# A Nanobody Against CcdB, One Edit at a Time

The surface that concerned us lay on CcdB, a bacterial toxin that poisons DNA gyrase. Our nanobody covered a patch of strands, the loops beside them and a few helical residues, so it faced a mixture of hydrophobic side chains, charges and exposed backbone.

Here was the target: MQYKVYRNNGNSNSYPYLLNIQSDIIGELHTRLVIPLFPLHKIARPPARRLTPIVTIEGNDYLIMTHEMASVRRSQLGHEVMDAQVYRKTIKDAVDFLLDGF

And here was the starting nanobody: DVQLVESGGGLVQPGGSLRLSCAASGFTSDNYQLGWFRQAPGKEREFIGAIQWREGIFWYAYSEKGRFTISRDNSKNTLYLQMNSLRPEDTAVYYCAAKEVLREGGLEYKYWGQGTLVTVSS

A model of the two together, with the target as the first chain:
């Protein structure tokens, strides 16, 4: 579901969580458009904060790596861990910034 | 066919500097990331840093703070890794890798170069 955060079932441990940004209206595809979350403490020089907003999951901070947006198979989305709807405007602003530069 | 070719590895003394190059070709769009990785003997492969090619956005792993700099020459489709203040612990095979974003499997680096060996020793 859109704006839900899931565990990453993929083979990469660099991105423990995936944020689904695909509209629920477009629900028939085998894939989902996601933004990976990256642990804040593992980044020395992140991109601009507006592009990579911070979200807190179970007391730990993660960067929403908007510029790493990718398509994944639905099976790569594991258990839902968070509803990120409260971040909706911040996430949309980051995506708009990536696409348009404002 | 996407191809990545690393060069510039070699033997360097501790405290020295080295610049690695990664020549990239065969991408069908500018929606890709290039990244630098390294793997020391008996260790897991380690992320160093990356660029989102279209926007020119760079980021770096914490462990390499301040000593390594990623740059590019867009006209040559070439990524660079400038390594300064090298230590024996930096001895590894250095890899350039790429992934295509907004595609199925786009979170995974699918394309890898052959690697270039960097040895830091007296």
């Amino acid at each position: 579901m859109q704006y839900k955060v899931y565990r990453n079932n993929g083979n990469s441990n660099s991105y423990p969580y995936l944020l689904n940004i695909q509209s629920d209206i477009i629900g028939e595809l085998h894939t989902r458009l996601v933004i990976p979350l990256f642990p804040l403490h593992k980044i020395a020089r992140p991109p601009a904060r507006r592009l990579t907003p911070i979200v807190t999951i179970e007391g730990n901070d993660y960067l929403i790596m908007t510029h790493e947006m990718a398509s994944v198979r639905r099976s790569q989305l594991g258990h839902e861990v968070m509803d990120a709807q409260v971040y909706r405007k911040t996430i949309k602003d980051a995506v708009d910034f990536l696409l348009d530069g404002f | 066919d996407v191809q990545l070719v690393e060069s510039g590895g070699g033997l360097v003394q501790p405290g020295g500097s080295l610049r690695l190059s990664c020549a990239a070709s065969g991408f069908t769009s500018d929606n890709y990331q290039l990244g630098w990785f390294r793997q020391a003997p008996g260790k897991e492969r380690e992320f160093i840093g990356a660029i989102q090619w279209r926007e020119g956005i760079f980021w770096y792993a914490y462990s390499e703070k301040g000593r390594f700099t990623i740059s590019r020459d867009n006209s040559k489709n070439t990524l660079y890794l400038q390594m300064n203040s090298l230590r024996p612990e930096d001895t590894a095979v250095y890899y350039c890798a790429a992934k295509e974003v907004l595609r199925e499997g786009g979170l995974e680096y699918k394309y890898w170069g052959q690697g270039t060996l960097v040895t830091v020793s007296s």

Nothing was measured in a lab: every structure and every outcome was a computer prediction. Residues were numbered sequentially along each chain, with no antibody numbering scheme. Each step made one edit to the binder's parent sequence, meaning the best design up to that point, and was compared with it.

## 1. Gly106Ser

We began in the binder's CDR3 with Gly106Ser, where the glycine only grazed target Ala70 and Ser71. The variant's predicted grip neither tightened nor loosened, and the parent sequence stayed. Serine brushed target Met69 and Ala70, while hydrogen bonds from binder Lys99 to target Tyr15 and from binder Leu102 to target Met69 disappeared. A small side chain seemed tolerable.

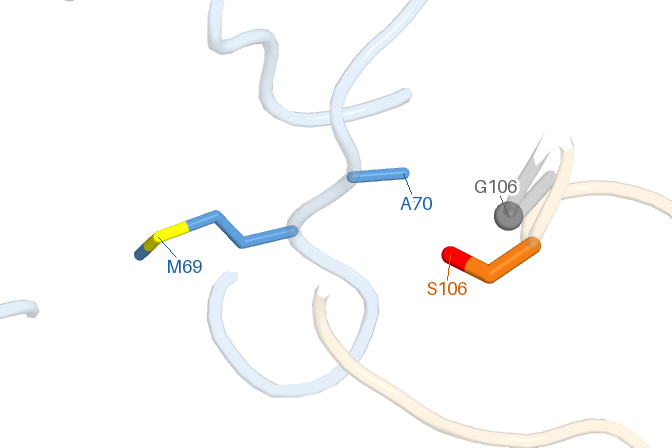
Gly106Ser, with the old side chain in gray, the new one in orange, and target Met69 and Ala70 in blue. Here and below, any dashes link polar atoms that lie close in one sampled model; the discussion ignores those that don't recur across predictions.

## 2. Trp59Phe

Trp59Phe changed a CDR2 residue that lay against target Ile43, Pro47, Met65, His67 and Glu68. Built from the parent sequence, the variant was predicted to be the weaker binder, and it was dropped. No reliable arrangement of the complex emerged, but the smaller ring probably covered less of that broad patch.

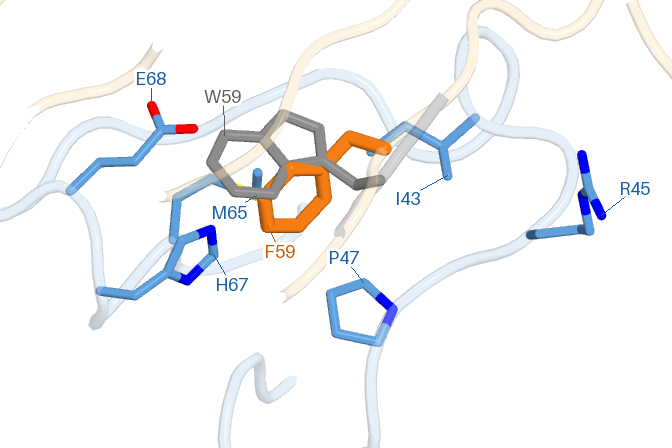
Trp59Phe among target Ile43, Pro47, Met65, His67 and Glu68.

## 3. Glu55Tyr

Glu55Tyr replaced a CDR2 glutamate resting on target Leu98, in a helix. With this edit, the complex was expected to form far more readily, and the variant became the parent sequence. Tyrosine rested on the same leucine, and binder Gln52 now met target His67. An aromatic ring plausibly suited a hydrophobic neighbor better than a carboxylate, which is costly to pull out of water.

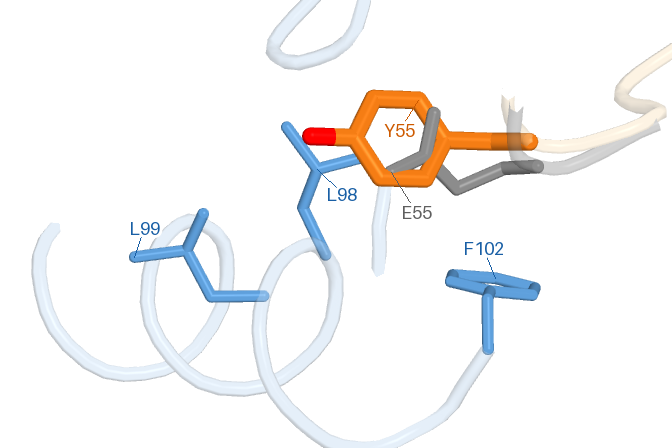
Glu55Tyr beside target Leu98, Leu99 and Phe102.

## 4. Gln52Tyr

Gln52Tyr altered the CDR2 glutamine that leaned on target His67. Engineered into the parent sequence, it loosened predicted binding and was set aside. Tyrosine still touched that histidine, but binder Ile57 no longer did. Binder Gln33 left target Glu68 to bond with the histidine's backbone. The larger ring may have displaced its neighbors, a cost that new contacts with target Ile43 did not repay.

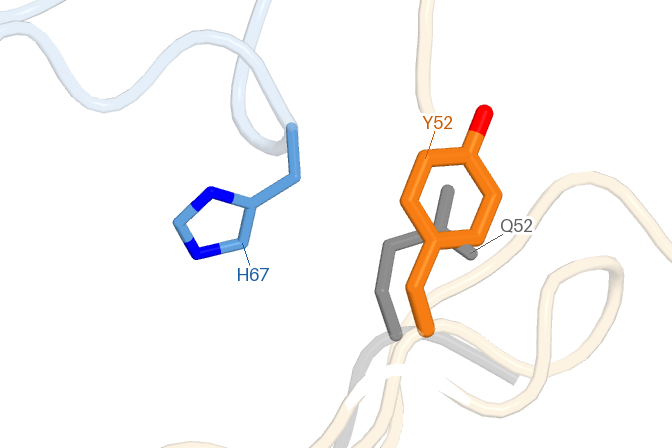
Gln52Tyr next to target His67.

## 5. Leu107Tyr

Leu107Tyr took us to CDR3, where the leucine sat among target Leu18, Pro36, Ala70 and Val72, all nonpolar strand residues. Carrying this edit, the nanobody was predicted to bind far worse than the parent sequence, so leucine stayed. The variant could not be placed with confidence. Tyrosine was probably too large for the site.

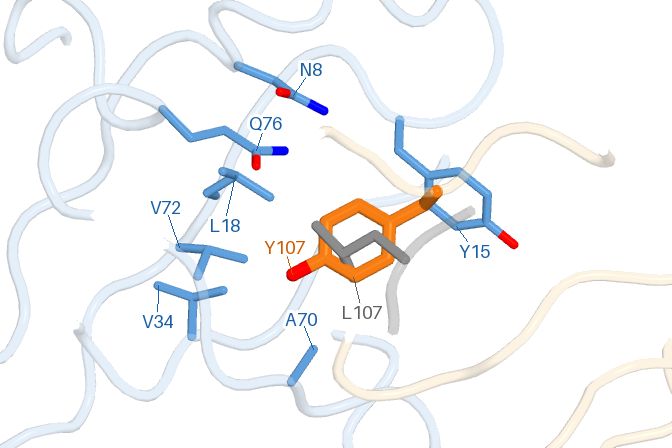
Leu107Tyr with target Tyr15, Leu18, Val34, Ala70 and Val72.

## 6. Trp59Arg

Trp59Arg replaced the tryptophan that, at this point, covered target Pro47, Met65, His67 and Glu68. The modelled grip loosened sharply, and the edit was discarded. You might have pictured a salt bridge to target Glu68, but there was no dependable structure to support one. A flexible, charged chain seemed a poor substitute for a wide ring.

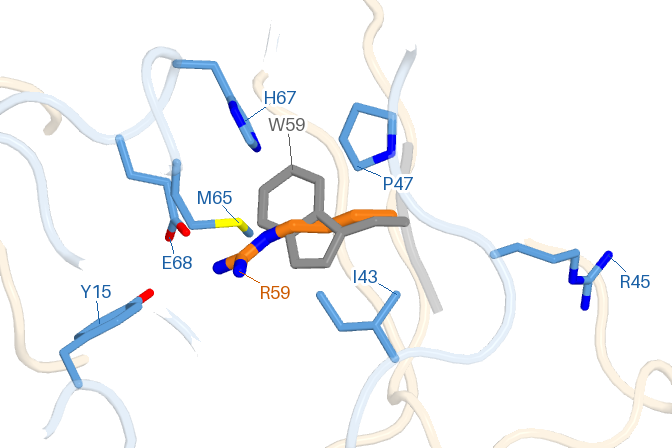
Trp59Arg laid onto the parent's pose, near target Pro47, Met65, His67 and Glu68.

## 7. Leu107His

Leu107His exchanged the leucine lodged against target Leu18, Pro36, Ala70 and Val72. The resulting variant was computed to be much the weaker binder, and the parent sequence stood. Its contacts remained uncertain, though a polar ring would likely have found few hydrogen-bond partners among those side chains.

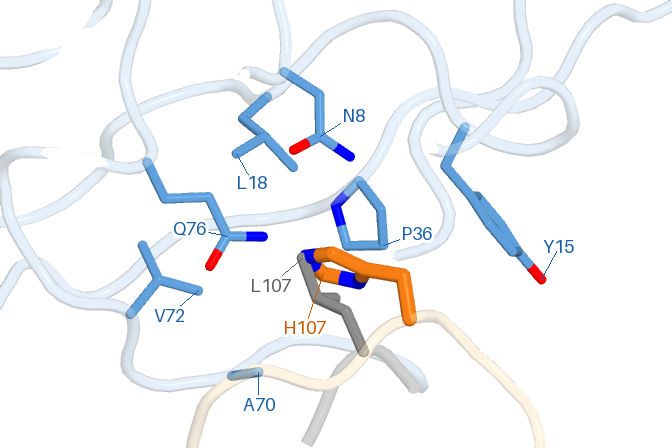
Leu107His among target Leu18, Pro36, Ala70 and Val72.

## 8. Gln33Arg

In CDR1, Gln33Arg changed a glutamine that both touched and hydrogen-bonded to target Glu68. After this edit, the complex was expected to form far less readily, and glutamine was retained. No trustworthy pose showed why. Opposite charges attract, but arginine may have been too long to sit comfortably here.

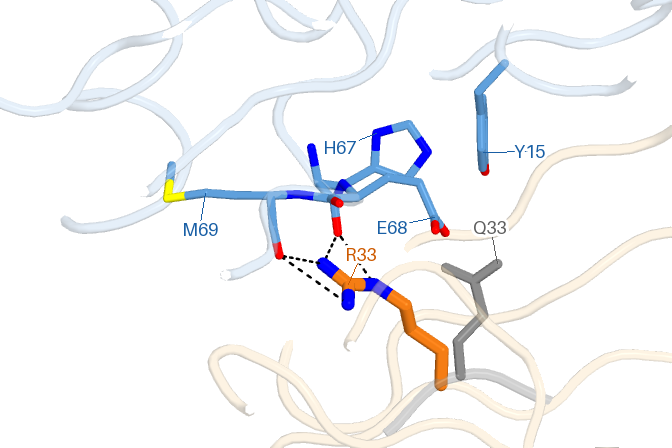
Gln33Arg near target Tyr15, His67, Glu68 and Met69.

## 9. Val101Leu

Val101Leu lengthened a CDR3 side chain that rested against target Glu68. Introduced into the parent sequence, it tightened predicted binding and was carried forward alongside Glu55Tyr.

Leucine kept the old contact, reached target Ala70 and made a backbone hydrogen bond with target Ser71. Elsewhere, binder Gln52 bonded to the backbone of target His67, and binder Trp59 and Tyr62 met target Ile43. Binder Tyr60 lost a backbone bond to target Arg45, and binder Leu107 left target Leu18. On balance, the extra reach appeared to seat the loop better along the target's strand.

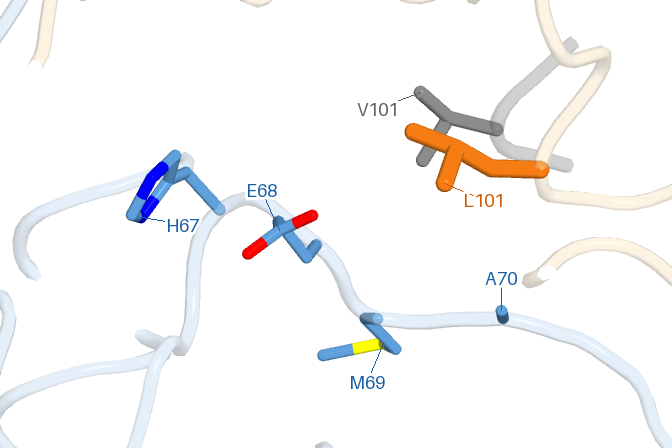
Val101Leu alongside target His67, Glu68, Met69 and Ala70.

## 10. Trp59Ser

Trp59Ser swapped out the ring lying across target Ile43, Pro47, Met65, His67 and Glu68. With serine, the nanobody was predicted to bind worse than the parent sequence, which was kept. Serine hydrogen-bonded to target His67, but the ring's packing was gone, as was the bond from binder Glu104 to target His30. A polar contact apparently could not replace so much buried surface.

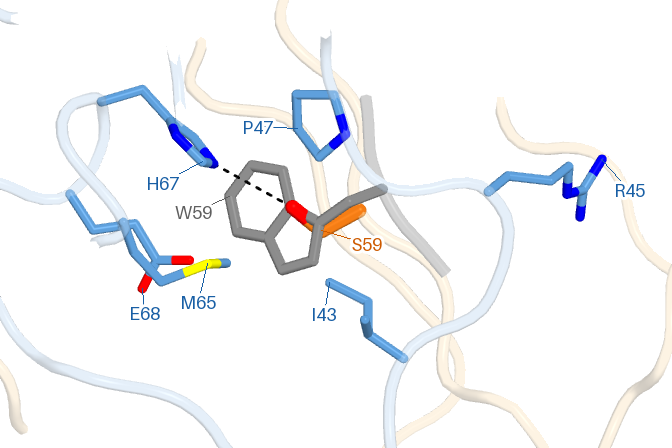
Trp59Ser with target Ile43, Pro47, Met65, His67 and Glu68.

## 11. Phe58Lys

Phe58Lys changed a CDR2 residue that just skimmed target Arg45 and Pro47. The computed grip grew neither firmer nor looser, and the edit was not adopted. Lysine skimmed the same residues, while binder Tyr62 lost contact with target Ala44 and binder Glu104 lost its bond to target His30. This side chain probably contributed little to the interface.

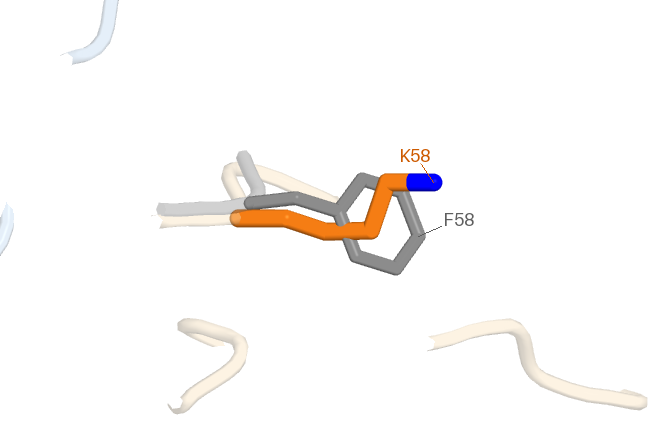
Phe58Lys, with no target residue close enough to be drawn.

## 12. Leu107Val

Leu107Val shortened the leucine that now touched target Pro36, Ala70 and Val72. Built from the parent sequence, the variant was predicted to be neither stronger nor weaker, so leucine remained. Valine settled against target Tyr15, Leu18 and Val72. Binder Glu108 gained a hydrogen bond to target Gln76 as binder Glu104 lost its bond to target His30. Another compact, branched hydrophobic residue seemed able to do the job.

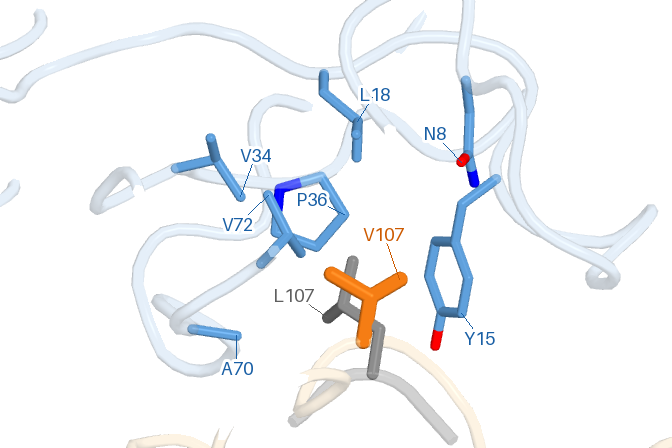
Leu107Val among target Tyr15, Leu18, Pro36, Ala70 and Val72.

## 13. Gly106Gln

Gly106Gln replaced a glycine whose backbone by now hydrogen-bonded to that of target Ser71. With this edit, the complex was expected to form less readily, and glycine stayed. Glutamine lacked the bond and only brushed target Ala70. Other contacts shifted too, with binder Leu107 trading target Ala70 for Leu18. Serine had been tolerated in an earlier parent, so perhaps the longer chain nudged the loop off the strand.

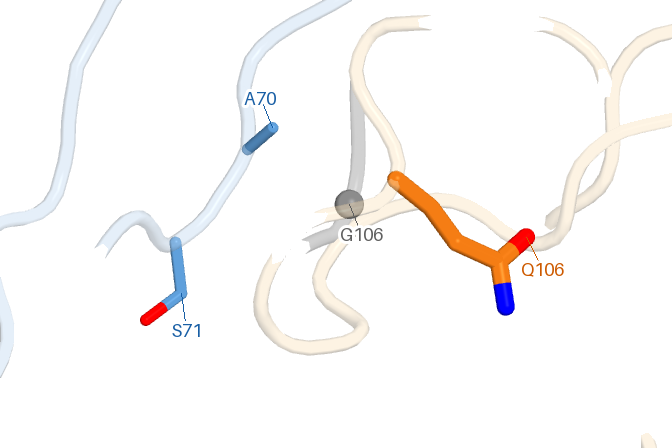
Gly106Gln beside target Ala70 and Ser71.

## 14. Leu102Asp

Leu102Asp altered a CDR3 leucine in light contact with target Leu33, Met69, Ala70 and Ser71. Placed in the parent sequence, it greatly loosened predicted binding and was rejected. The variant had no reliable pose, and such faint contacts did not explain so large a loss. One possibility was the cost of putting a charge in largely nonpolar surroundings.

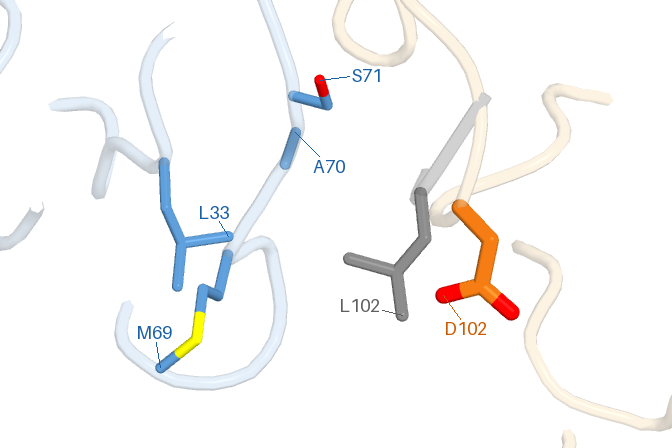
Leu102Asp laid onto the parent's pose, near target Leu33, Met69, Ala70 and Ser71.

## 15. Phe58Met

Phe58Met returned to the phenylalanine at the fringe of target Arg45 and Pro47. Carrying methionine, the nanobody was predicted to bind like the parent sequence, which stayed in place. The contacts remained glancing, and binder Glu104 lost its bond to target His30. With aromatic, charged and flexible nonpolar residues faring alike, the position looked permissive.

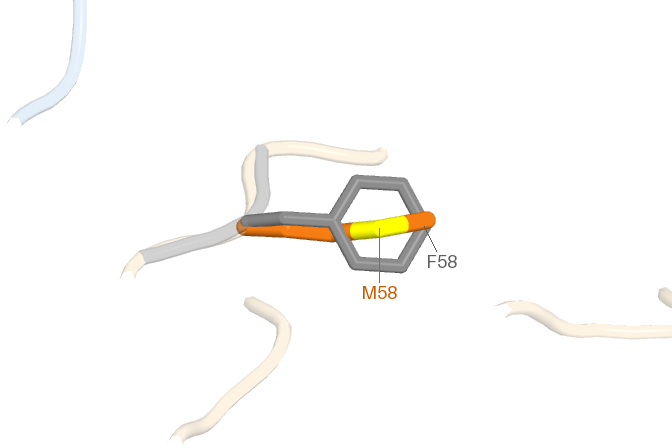
Phe58Met, with no target residue near enough to appear.

## 16. Ile57Phe

Ile57Phe changed a CDR2 isoleucine nestled against target Pro47, Leu51 and His67. The variant's predicted grip loosened, and isoleucine was kept. Phenylalanine held on to target Pro47 and Leu51 but exchanged His67 for Leu98, and binder Glu104 again lost its bond to target His30. Both side chains were hydrophobic, so shape was the likelier explanation.

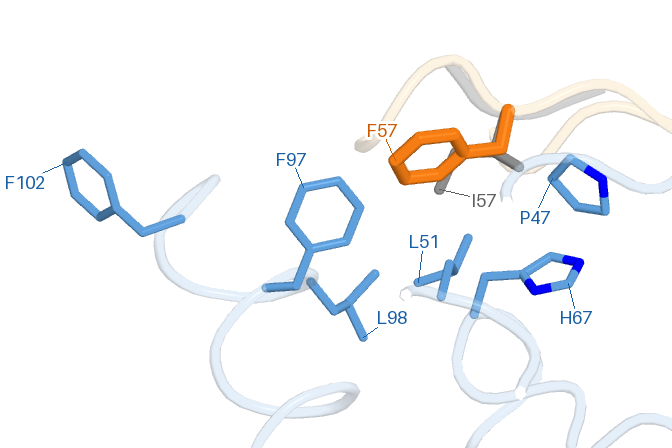
Ile57Phe with target Pro47, Leu51, His67 and Leu98.

## 17. Gly105Asp

Gly105Asp replaced a CDR3 glycine that shared a backbone hydrogen bond with target Ser71. The variant was modelled as neither a stronger nor a weaker binder, and it was not taken forward. Aspartate lay against target Arg73 and formed a salt bridge with it, but the backbone bond vanished and binder Glu104 came away from target Thr31. The gain and the losses may have cancelled.

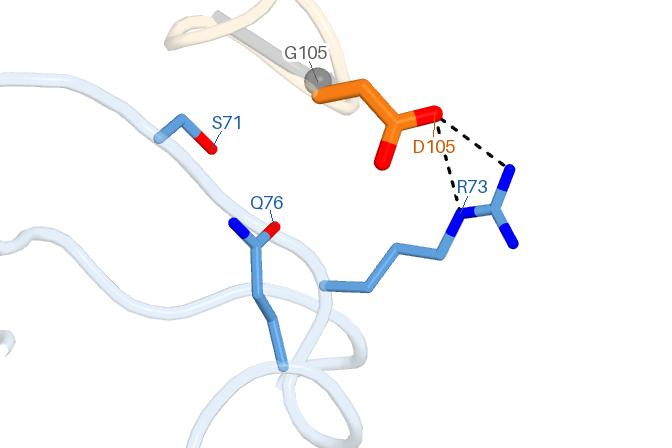
Gly105Asp near target Ser71, Arg73 and Gln76.

## 18. Leu107Gly

Leu107Gly removed the side chain that met target Pro36, Ala70 and Val72. The complex was then expected to form far less readily, and the edit was dropped. No convincing pose emerged. Glycine presumably left the hydrophobic site empty, and it may also have made the loop floppier.

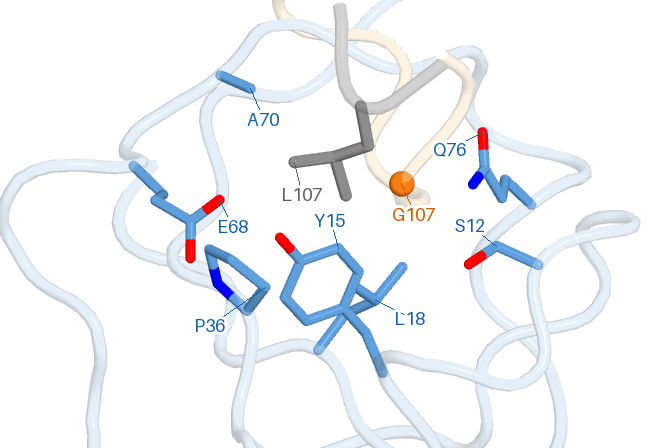
Leu107Gly laid onto the parent's pose, with target Tyr15, Leu18, Pro36 and Ala70.

## 19. Gln33Arg

Gln33Arg was now applied to a parent sequence containing Leu101, with the glutamine still touching and hydrogen-bonding to target Glu68. The edit loosened predicted binding by a wide margin and was discarded.

This time we could see contacts. Arginine formed a salt bridge with target Glu68 and bonded to the backbone of target His67 and Met69. But binder Gln52 lost its bond to target His67, binder Trp59 left target Pro47, and binder Leu101 left target Glu68. The long side chain seemed to win its contacts at its neighbors' expense.

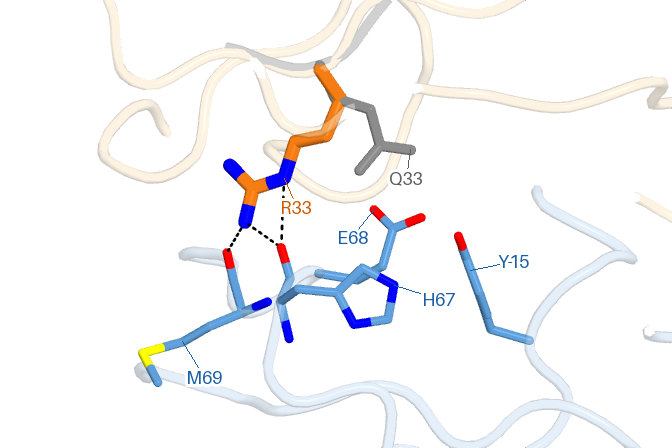
Gln33Arg beside target Tyr15, His67, Glu68 and Met69.

## What CcdB wanted from a binder

The best design in the series carried Glu55Tyr and Val101Leu. Its interface was confidently modelled, and it was predicted to bind far better than the start.

Here was its sequence: DVQLVESGGGLVQPGGSLRLSCAASGFTSDNYQLGWFRQAPGKEREFIGAIQWRYGIFWYAYSEKGRFTISRDNSKNTLYLQMNSLRPEDTAVYYCAAKELLREGGLEYKYWGQGTLVTVSS

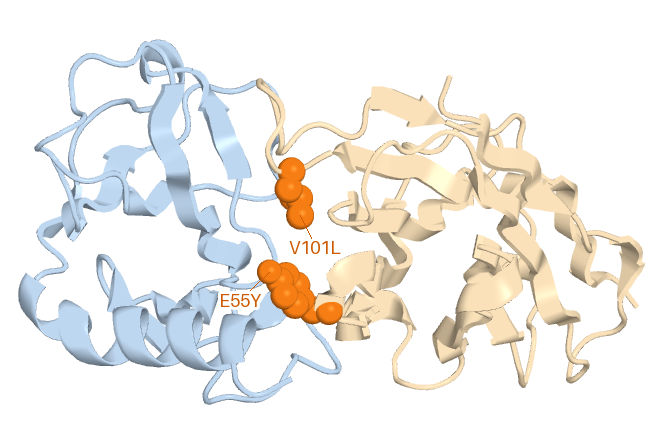
The whole final complex, with the target pale blue, the binder pale orange, and binder Tyr55 and Leu101 as orange spheres.

So what did the predictions favor? In the binder's CDR2, they favored tyrosine over glutamate at 55, against target Leu98, and isoleucine over phenylalanine at 57. At 59 they preferred tryptophan's broad ring, spanning the target loops around Pro47 and His67, to every replacement tried. Glutamines at binder 33 and 52 supplied modestly sized hydrogen-bond partners for target Glu68 and His67.

In CDR3, they favored leucine at 101 and 102, a small residue at 106, and leucine or valine at 107, with the loop's backbone bonded to target Ser71. Binder 58 accepted both alternatives tried, and 105 accepted aspartate. The final model also had salt bridges from binder Lys99 to target Glu68 and from binder Glu104 to target Arg73, along with backbone bonds from framework Tyr60 and Tyr62 to target Ala44 and Lys42, though no step edited those binder residues.

The predictions argued against arginine at binder 33 or 59, aspartate at 102, bulkier residues at 52, 57 or 106 (serine at 106 excepted), and either a polar ring or no side chain at 107. Overall, they favored well-fitted hydrophobic packing, and a new salt bridge brought no predicted gain when neighboring contacts were lost along with it.